Side-chain changes in a nanobody against a Nocardioides Hpt domain-containing protein

The target was an Hpt domain-containing protein from Nocardioides, possibly a single domain of it: MEAVDRAVLERLADELGDHEAVVEIVRGYLDLLPSRLDELDIDPATETGDEATRPRRLAAHTLKSGAMLLGASALAGAAEQVEHGGGSVEAVRVEARSAARDWRRWLANALARNPRHQ

The starting nanobody, numbered sequentially rather than by an antibody scheme, was: QVQLQESGGGLVQPGGSLRLSCAASGSTGVIFMMGWYRQAPGKQREQVATIILDDYIKYADSVKGRFTISRDNAKNTVYLQMNSLKPEDTAVYYCNAREISLGLIRYSSWGQGTQVTVSS

Predicted starting complex, target first:
């Protein structure tokens, strides 16, 4: 099973009427992905209350929202667990690696198949 | 489903400015996109300015450098600051918000539109 549901990306492109917008959104999400993952992992032992865990929860929320939009439901589920104080950061990293591979493949194919001419 | 209330339209002279506002209420999911579209008489509705996932902002080429979109998440409100207005900017401006639920169901909501008229 692919980590990214390509039909979700295609429906988003149809809804926006702009395939290039989806390419740019996917690129932007991928560009920020390493730093978002680092935010989850900067000090894994610092879960000592709501204020201490707020940056981790916000990073997890951001990962989840983009993953939902861009068709990575397993990544979204893993991020949701971390957002709610459960799950594991390693599970998020595993799913993020799989989704990133599929997003990069989709980008390569979308750019090759996207002629601008009539 | 999200309900949108627009304000700020009106009549201005070329070179003038307007600020549109759109307040969202009734969200039951994640609002991943808010933005402004416009439709001039006899033309198709076109994207003007969109903010997606708080990080991605897209402007139509015709408004870059003149229009600025911003979002106040505390009020669930998006703004469009329109400067250096031209007669070509005359249109009905529509606010759009899109949300996604945990089931990956997406909903799109539109405002009723606000008229912007730029006339010499």
């Amino acid at each position: 099973m692919e980590a990214v549901d390509r039909a979700v990306l295609e429906r988003l492109a149809d809804e926006l009427g702009d395939h290039e917008a989806v390419v740019e959104i996917v690129r932007g999400y991928l560009d920020l992905l390493p730093s978002r993952l680092d935010e989850l992992d900067i000090d894994p032992a610092t879960e000592t209350g709501d204020e201490a865990t707020r940056p981790r929860r916000l990073a997890a929320h951001t990962l989840k929202s983009g993953a939902m939009l861009l068709g990575a439901s397993a990544l979204a589920g893993a991020a949701e667990q971390v957002e709610h104080g459960g799950g594991s950061v390693e599970a998020v990293r595993v799913e993020a690696r799989s989704a990133a591979r599929d997003w990069r493949r989709w980008l390569a194919n979308a750019l090759a198949r996207n002629p601008r001419h009539q | 489903q999200v309900q949108l209330q627009e304000s700020g339209g009106g009549l201005v002279q070329p070179g003038g400015s307007l600020r549109l506002s759109c307040a969202a209420s009734g969200s039951t999911g994640v609002i991943f996109m808010m933005g402004w579209y416009r439709q001039a008489p006899g033309k198709q509705r076109e994207q003007v300015a969109t903010i997606i996932l708080d990080d991605y902002i897209k402007y139509a080429d015709s408004v870059k450098g003149r229009f600025t979109i911003s979002r106040d998440n505390a009020k669930n409100t998006v703004y469009l600051q329109m400067n250096s207005l031209k007669p070509e900017d005359t249109a009905v401006y529509y606010c759009n918000a899109r949300e996604i639920s945990l089931g990956l169901i997406r909903y799109s909501s539109w405002g009723q539109g606000t008229q912007v008229t730029v006339s010499s």

All structures and binding effects described here were computed, and none was measured.

When it came to F32L, in the binder's CDR1, predicted binding got far worse. F32 had rested against target L69, whereas the leucine variant could not be placed reliably on the target. Leucine is also hydrophobic, so the size or flat shape of the ring probably mattered. The starting design remained the current lead.

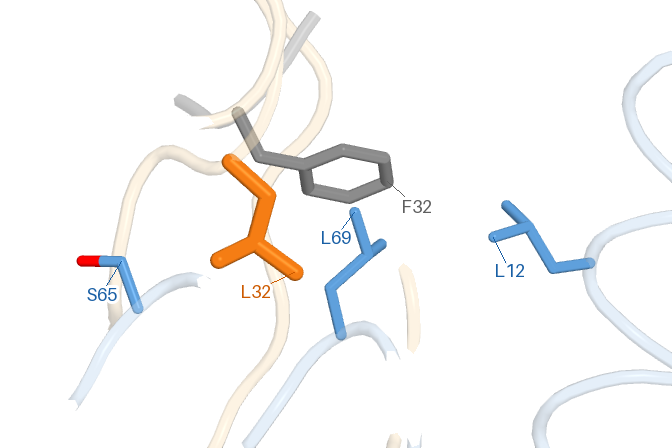
F32L is shown with the old side chain in gray, the new one in orange and target L12, S65 and L69 in blue. Only one of the repeated predictions is pictured each time, with dashes for its possible hydrogen bonds; the text counts only contacts that most of the models share.

Following R98S, in CDR3, the binder was predicted to hold the target about as tightly as the current lead. R98 had formed a salt bridge with target E15, and serine made no lasting contact. The bridge appeared dispensable, perhaps because binder R106 also paired with E15. The change was not kept.

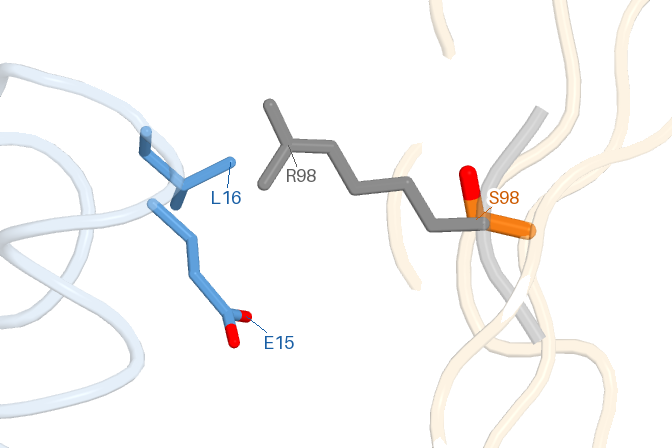
R98S is shown near target E15 and L16.

With I52D and Y56M made in CDR2 and L102H in CDR3, modelled recognition of the target deteriorated sharply. Binder I52 had touched target I25, Y56 had lain against target E24 and I25, and L102 had met target M68. The variant had no dependable binding orientation. Putting polar groups against hydrophobic partners was a plausible cause, but no single change could be blamed.

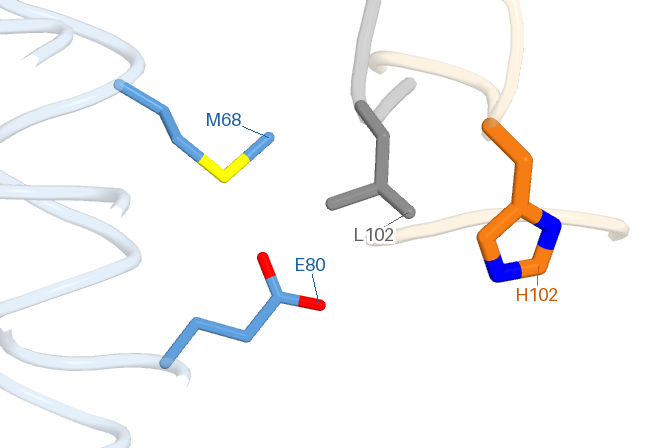
L102H is shown near target M68 and E80, with the variant laid onto the earlier design's pose.

As for D54E, in CDR2, predicted binding got better. The aspartate had made no consistent contact, while glutamate formed a salt bridge with target R36 and leaned on target T62. One extra methylene apparently brought the same negative charge within reach of a partner. This variant became the current lead.

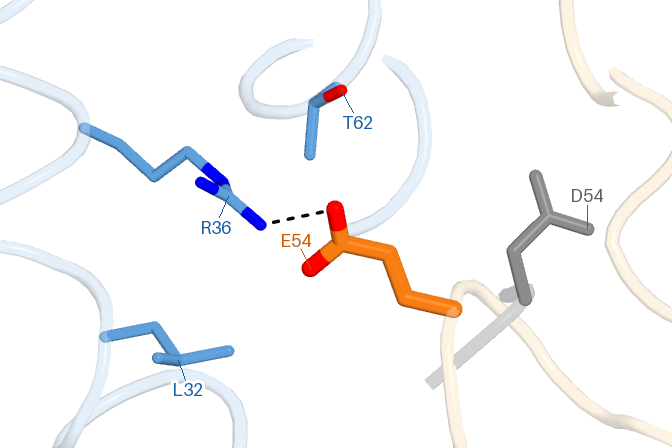
D54E is shown with target L32, R36 and T62.

After R98Y, the binder was expected to bind less tightly. Tyrosine gave up the salt bridge to target E15 and found no steady replacement. Binder R106 lost its bridge to E15 too, although binder I105 now touched that residue and the backbone of binder G103 hydrogen-bonded to target R11. Since serine had been tolerated here, the likelier problem was a bulky ring rearranging CDR3.

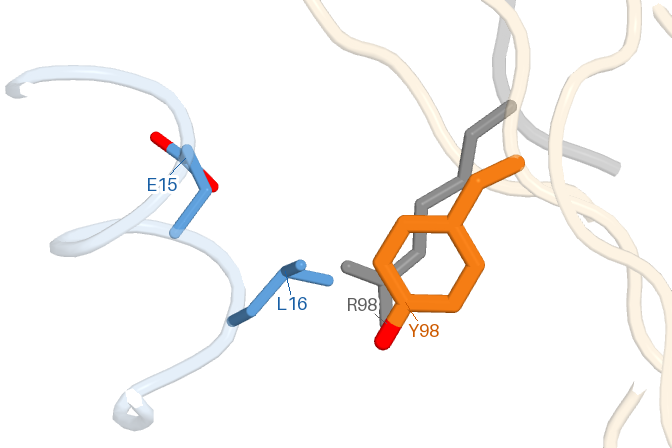
R98Y is shown near target E15 and L16.

Once D55N was made in CDR2, predicted recognition improved. D55 had only grazed target L32, whereas asparagine settled against target G28. Glycine leaves a helix backbone exposed, and a neutral amide may approach such a surface more easily than a carboxylate. The change joined D54E in the current lead.

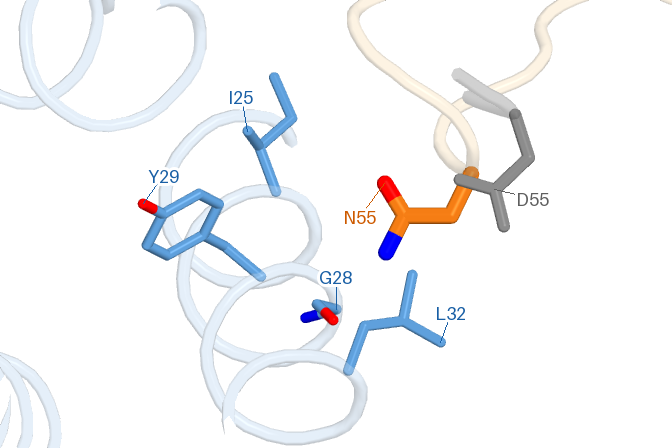
D55N is shown with target I25, G28, Y29 and L32.

In the case of V30Y, in CDR1, computed binding got worse. Valine had fitted against target K64, S65 and M68. Tyrosine kept S65 but exchanged the others for target H61, and binder L53 lost its own contact with S65. The ring may have been too large to sit where valine had.

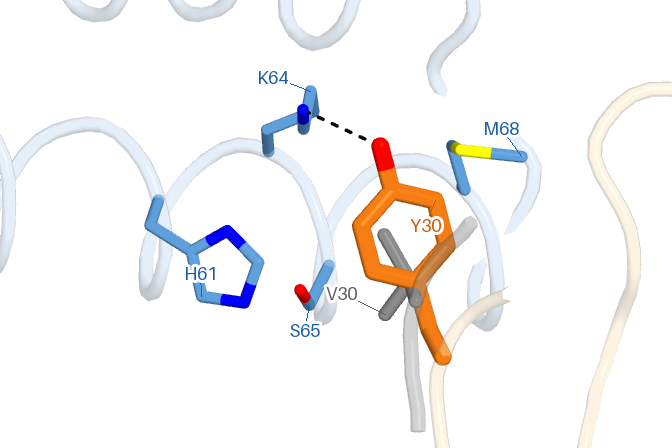
V30Y is shown with target H61, K64, S65 and M68.

Following E54A, the binder was predicted to grip the target less tightly. Glutamate had lain along target L32 and T62 while pairing with target R36, which alanine scarcely reached. New contacts from binder M33 to target L16 and binder K58 to target D18 did not compensate. Together with the aspartate result, this suggested that position 54 needed length to make use of a charge.

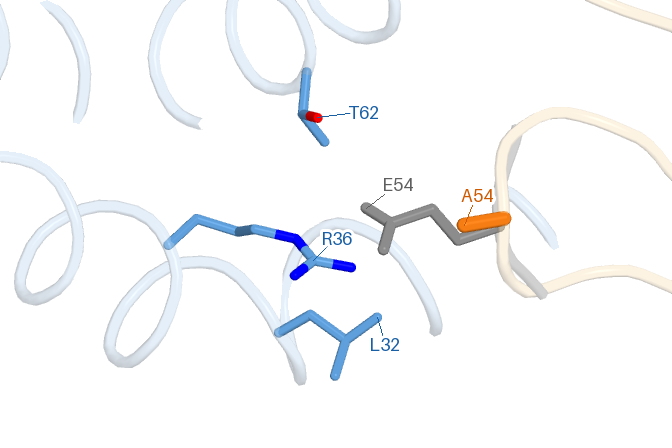
E54A is shown with target L32, R36 and T62.

When I52F, L53H and R98Y were made together, modelled recognition deteriorated greatly. In CDR2, I52 had contacted target L16 and I25, and L53 had covered target S65, G66 and L69. Binder R98 had only brushed target E15. No trustworthy complex emerged for the variant. R98Y had already been unfavorable alone, and the effects of the two new CDR2 rings could not be separated.

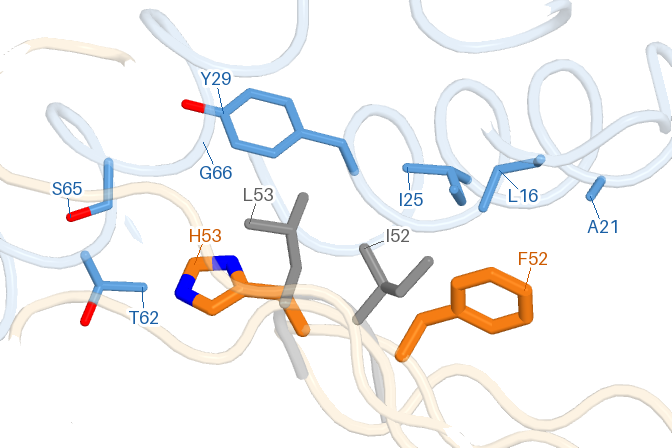
L53H and I52F are shown with target residues including L16, I25, S65 and G66.

When it came to L53P, predicted binding got much worse. Proline retained none of leucine's contacts with target S65, G66 and L69, and binder N55 left target G28, though binder M33 gained target L16. Proline is short and restricts the backbone, so it may have both vacated the site and distorted CDR2.

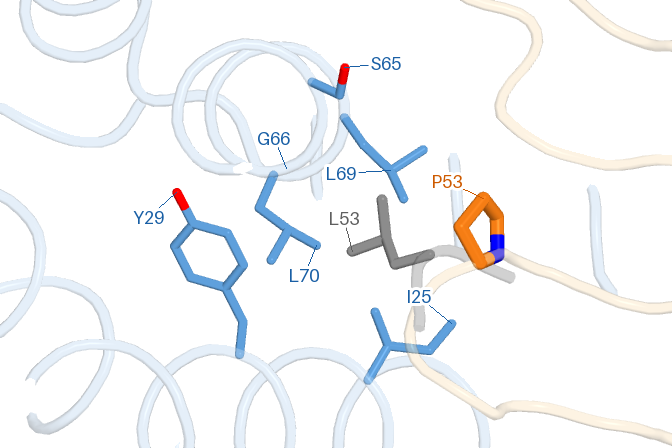
L53P is shown with target residues including S65, G66 and L69.

After F32L, L53I and R106L, one in each CDR, the binder was expected to bind far less tightly. Binder F32 and L53 had both met target L69, and R106 had paired with target E15. The variant's position on the target was uncertain. F32L had done similar damage alone, so little could be learned about its companions.

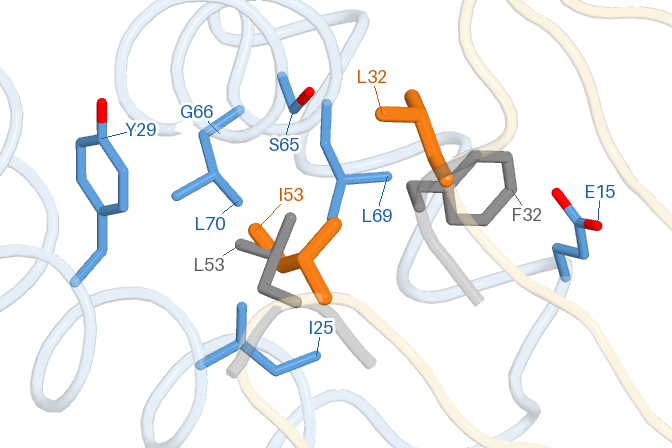
L53I and F32L are shown with target residues including I25, S65, G66 and L69.

With S101N made in CDR3, predicted recognition continued essentially unaltered. Serine and asparagine each only skimmed target M68, and binder I100 lost its contact with that residue. Position 101 seemed too peripheral for a small polar exchange to matter, and the current lead kept its serine.

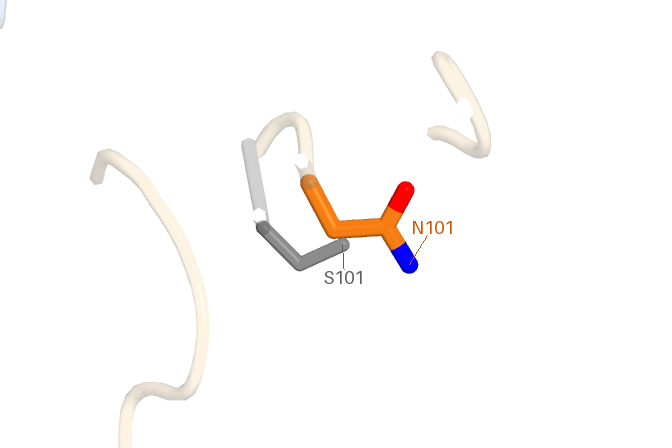
S101N is shown with no target residue close enough to be drawn.

As for L53E, computed binding got worse. Glutamate still touched target L69 and made a hydrogen bond to target S65, but it lacked leucine's packing against target S65 and G66. That bond probably did not repay the cost of bringing a charge into largely nonpolar surroundings.

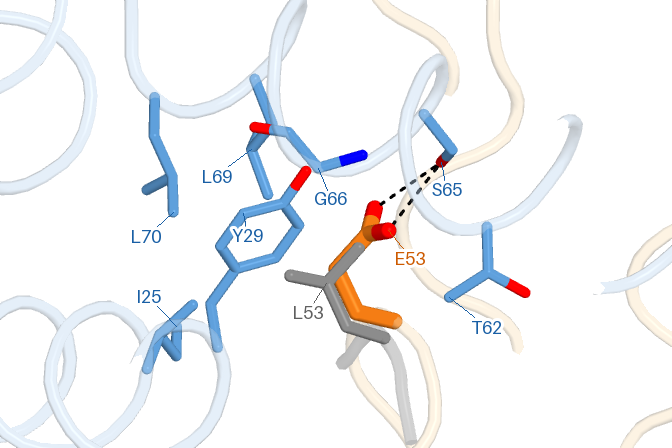
L53E is shown with target residues including S65, G66 and L69.

Following I52L, the binder was predicted to bind much less tightly. Leucine kept the contacts with target L16 and I25 and even added target L69, while binder N55 came away from target G28. These contacts did not explain so large a loss. Isoleucine's branch near the backbone may have helped shape the loop.

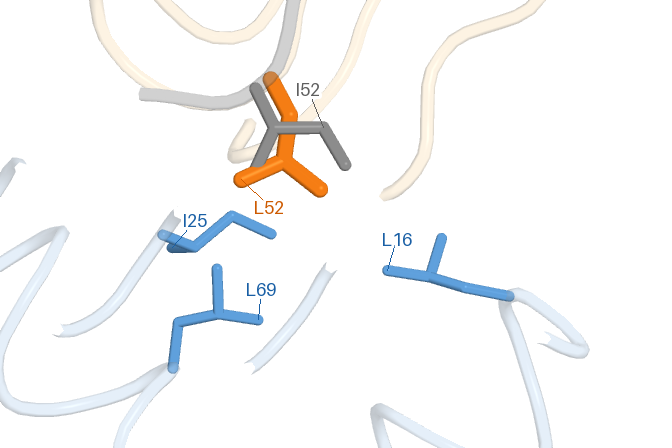
I52L is shown with target L16, I25 and L69.

Once R106Y was made in CDR3, modelled recognition improved. Arginine's salt bridge with target E15 gave way to a ring lying against target L12 and E15, and binder L104 reached target V8. The gain came despite lost contacts from binder L53, N55 and I100 to target S65, G28 and M68, respectively. Tyrosine plausibly covered the helix's nonpolar surface better, and it removed a positive charge that had sat near target R11 in the starting design. This variant became the current lead.

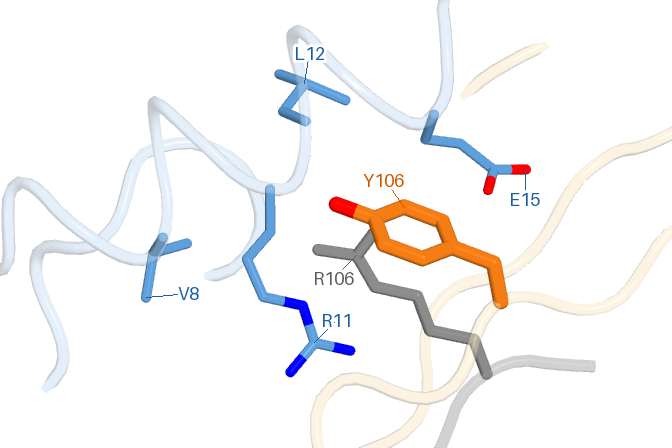
R106Y is shown with target V8, R11, L12 and E15.

In the case of L53Y, predicted binding got far worse. Tyrosine kept leucine's contacts with target G66 and L69, added target I25 and Y29, and hydrogen-bonded to the backbone of target T62. Elsewhere, binder K58 paired with target D18, but the binder's framework residue A74 left target L58 and binder L104 left target V8. The larger side chain may have tilted the whole nanobody, gaining locally at the expense of the overall fit.

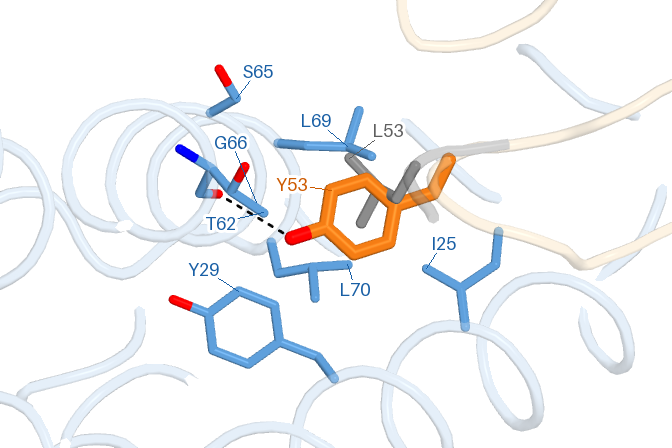
L53Y is shown with target residues including I25, Y29, T62 and L69.

After I52Y, the binder was expected to hold the target less tightly. Like isoleucine, tyrosine met target L16 and I25, and binder F32, L53 and N55 picked up contacts. In CDR3, however, R98 lost its bridge to target E15 and L104 parted from target V8. With leucine also disfavored, position 52 seemed to depend on isoleucine's particular shape.

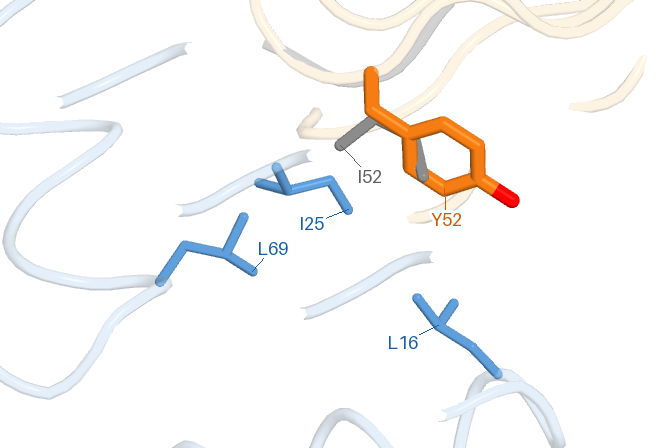
I52Y is shown with target L16, I25 and L69.

When L53F was made, computed recognition deteriorated. The ring extended leucine's footprint from target G66 and L69 to target I25, Y29 and S65. Binder F32 and K58 also gained partners, but binder E54 lost target L32 and binder A74 again lost target L58. The penalty was smaller than with tyrosine, consistent with a site that suited leucine and took longer rings progressively less well.

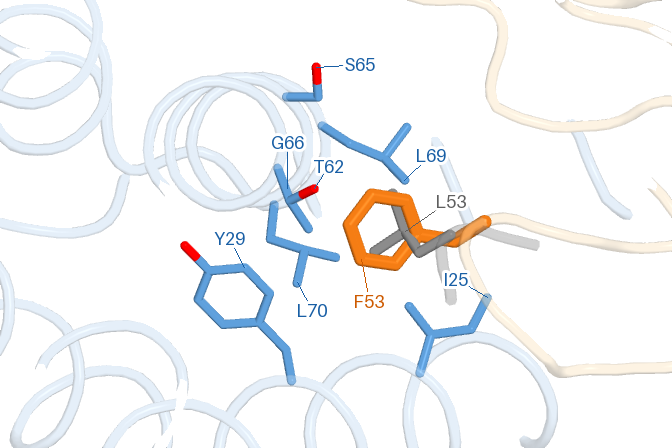
L53F is shown with target residues including I25, Y29, S65 and L69.

When it came to F32Y, S101F and L104M together, predicted binding got better. Binder Y32 kept a ring against target L69, and F101, like serine, hardly met target M68. Binder M104 stayed on target V8 and lay against target R11, where L104 had made a backbone hydrogen bond. Binder N55 returned to target G28 and hydrogen-bonded to its backbone, binder I100 reached target L69, and binder R98 lost its bridge to target E15. No one change could be credited, and all three were carried forward.

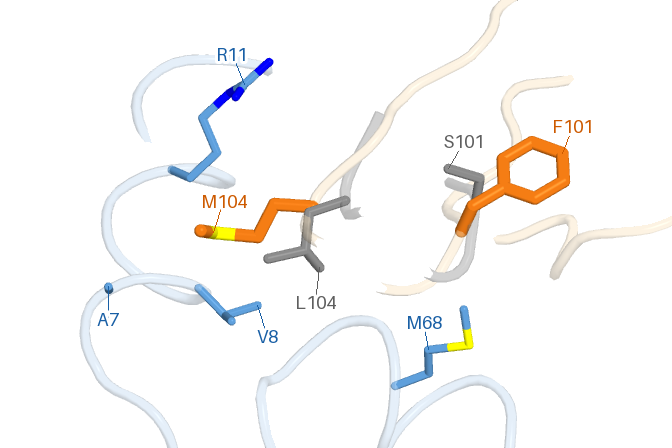
L104M and S101F are shown with target A7, V8, R11 and M68.

The best design overall thus carried F32Y, D54E, D55N, S101F, L104M and R106Y. It was predicted to bind far better than the starting nanobody, and its interface was modelled with confidence.

Its sequence was: QVQLQESGGGLVQPGGSLRLSCAASGSTGVIYMMGWYRQAPGKQREQVATIILENYIKYADSVKGRFTISRDNAKNTVYLQMNSLKPEDTAVYYCNAREIFLGMIYYSSWGQGTQVTVSS

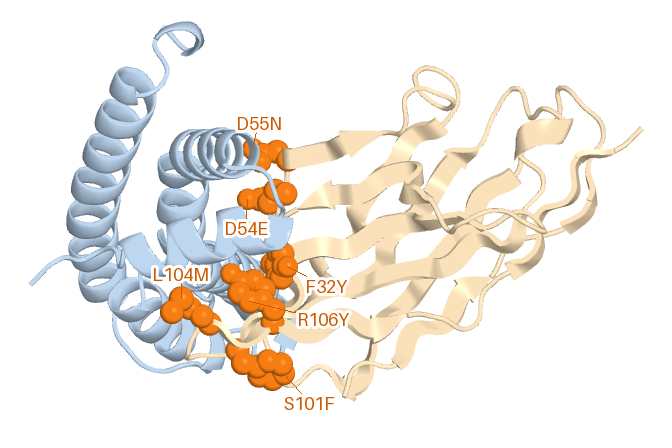
The whole final complex is shown with the target in pale blue, the binder in pale orange and the side chains that differ from the start as orange spheres.

Taken together, the predictions favored a closely fitted hydrophobic center. It consisted of isoleucine at binder position 52 against target L16 and I25, leucine at 53 over target S65, G66 and L69, and an aromatic ring at 32 beside L69. Valine was preferred to tyrosine at binder position 30, next to target S65 and M68. Binder Y56 and L102 added contacts with target I25 and M68, respectively, though neither was changed alone.

Around that center, the predictions favored a glutamate at binder position 54 long enough to reach target R36, a neutral amide at 55 against target G28, and tyrosine at 106 along target R11, L12 and E15. Methionine at 104 fitted against target V8 and R11, and salt bridges to E15 were not required. The predictions argued against proline, a negative charge or a large ring at binder position 53, tyrosine at 52 or 98, and a shortened side chain at 54. They also warned against seemingly conservative changes to leucine at 32 and 52, where shape appeared to matter as much as hydrophobicity.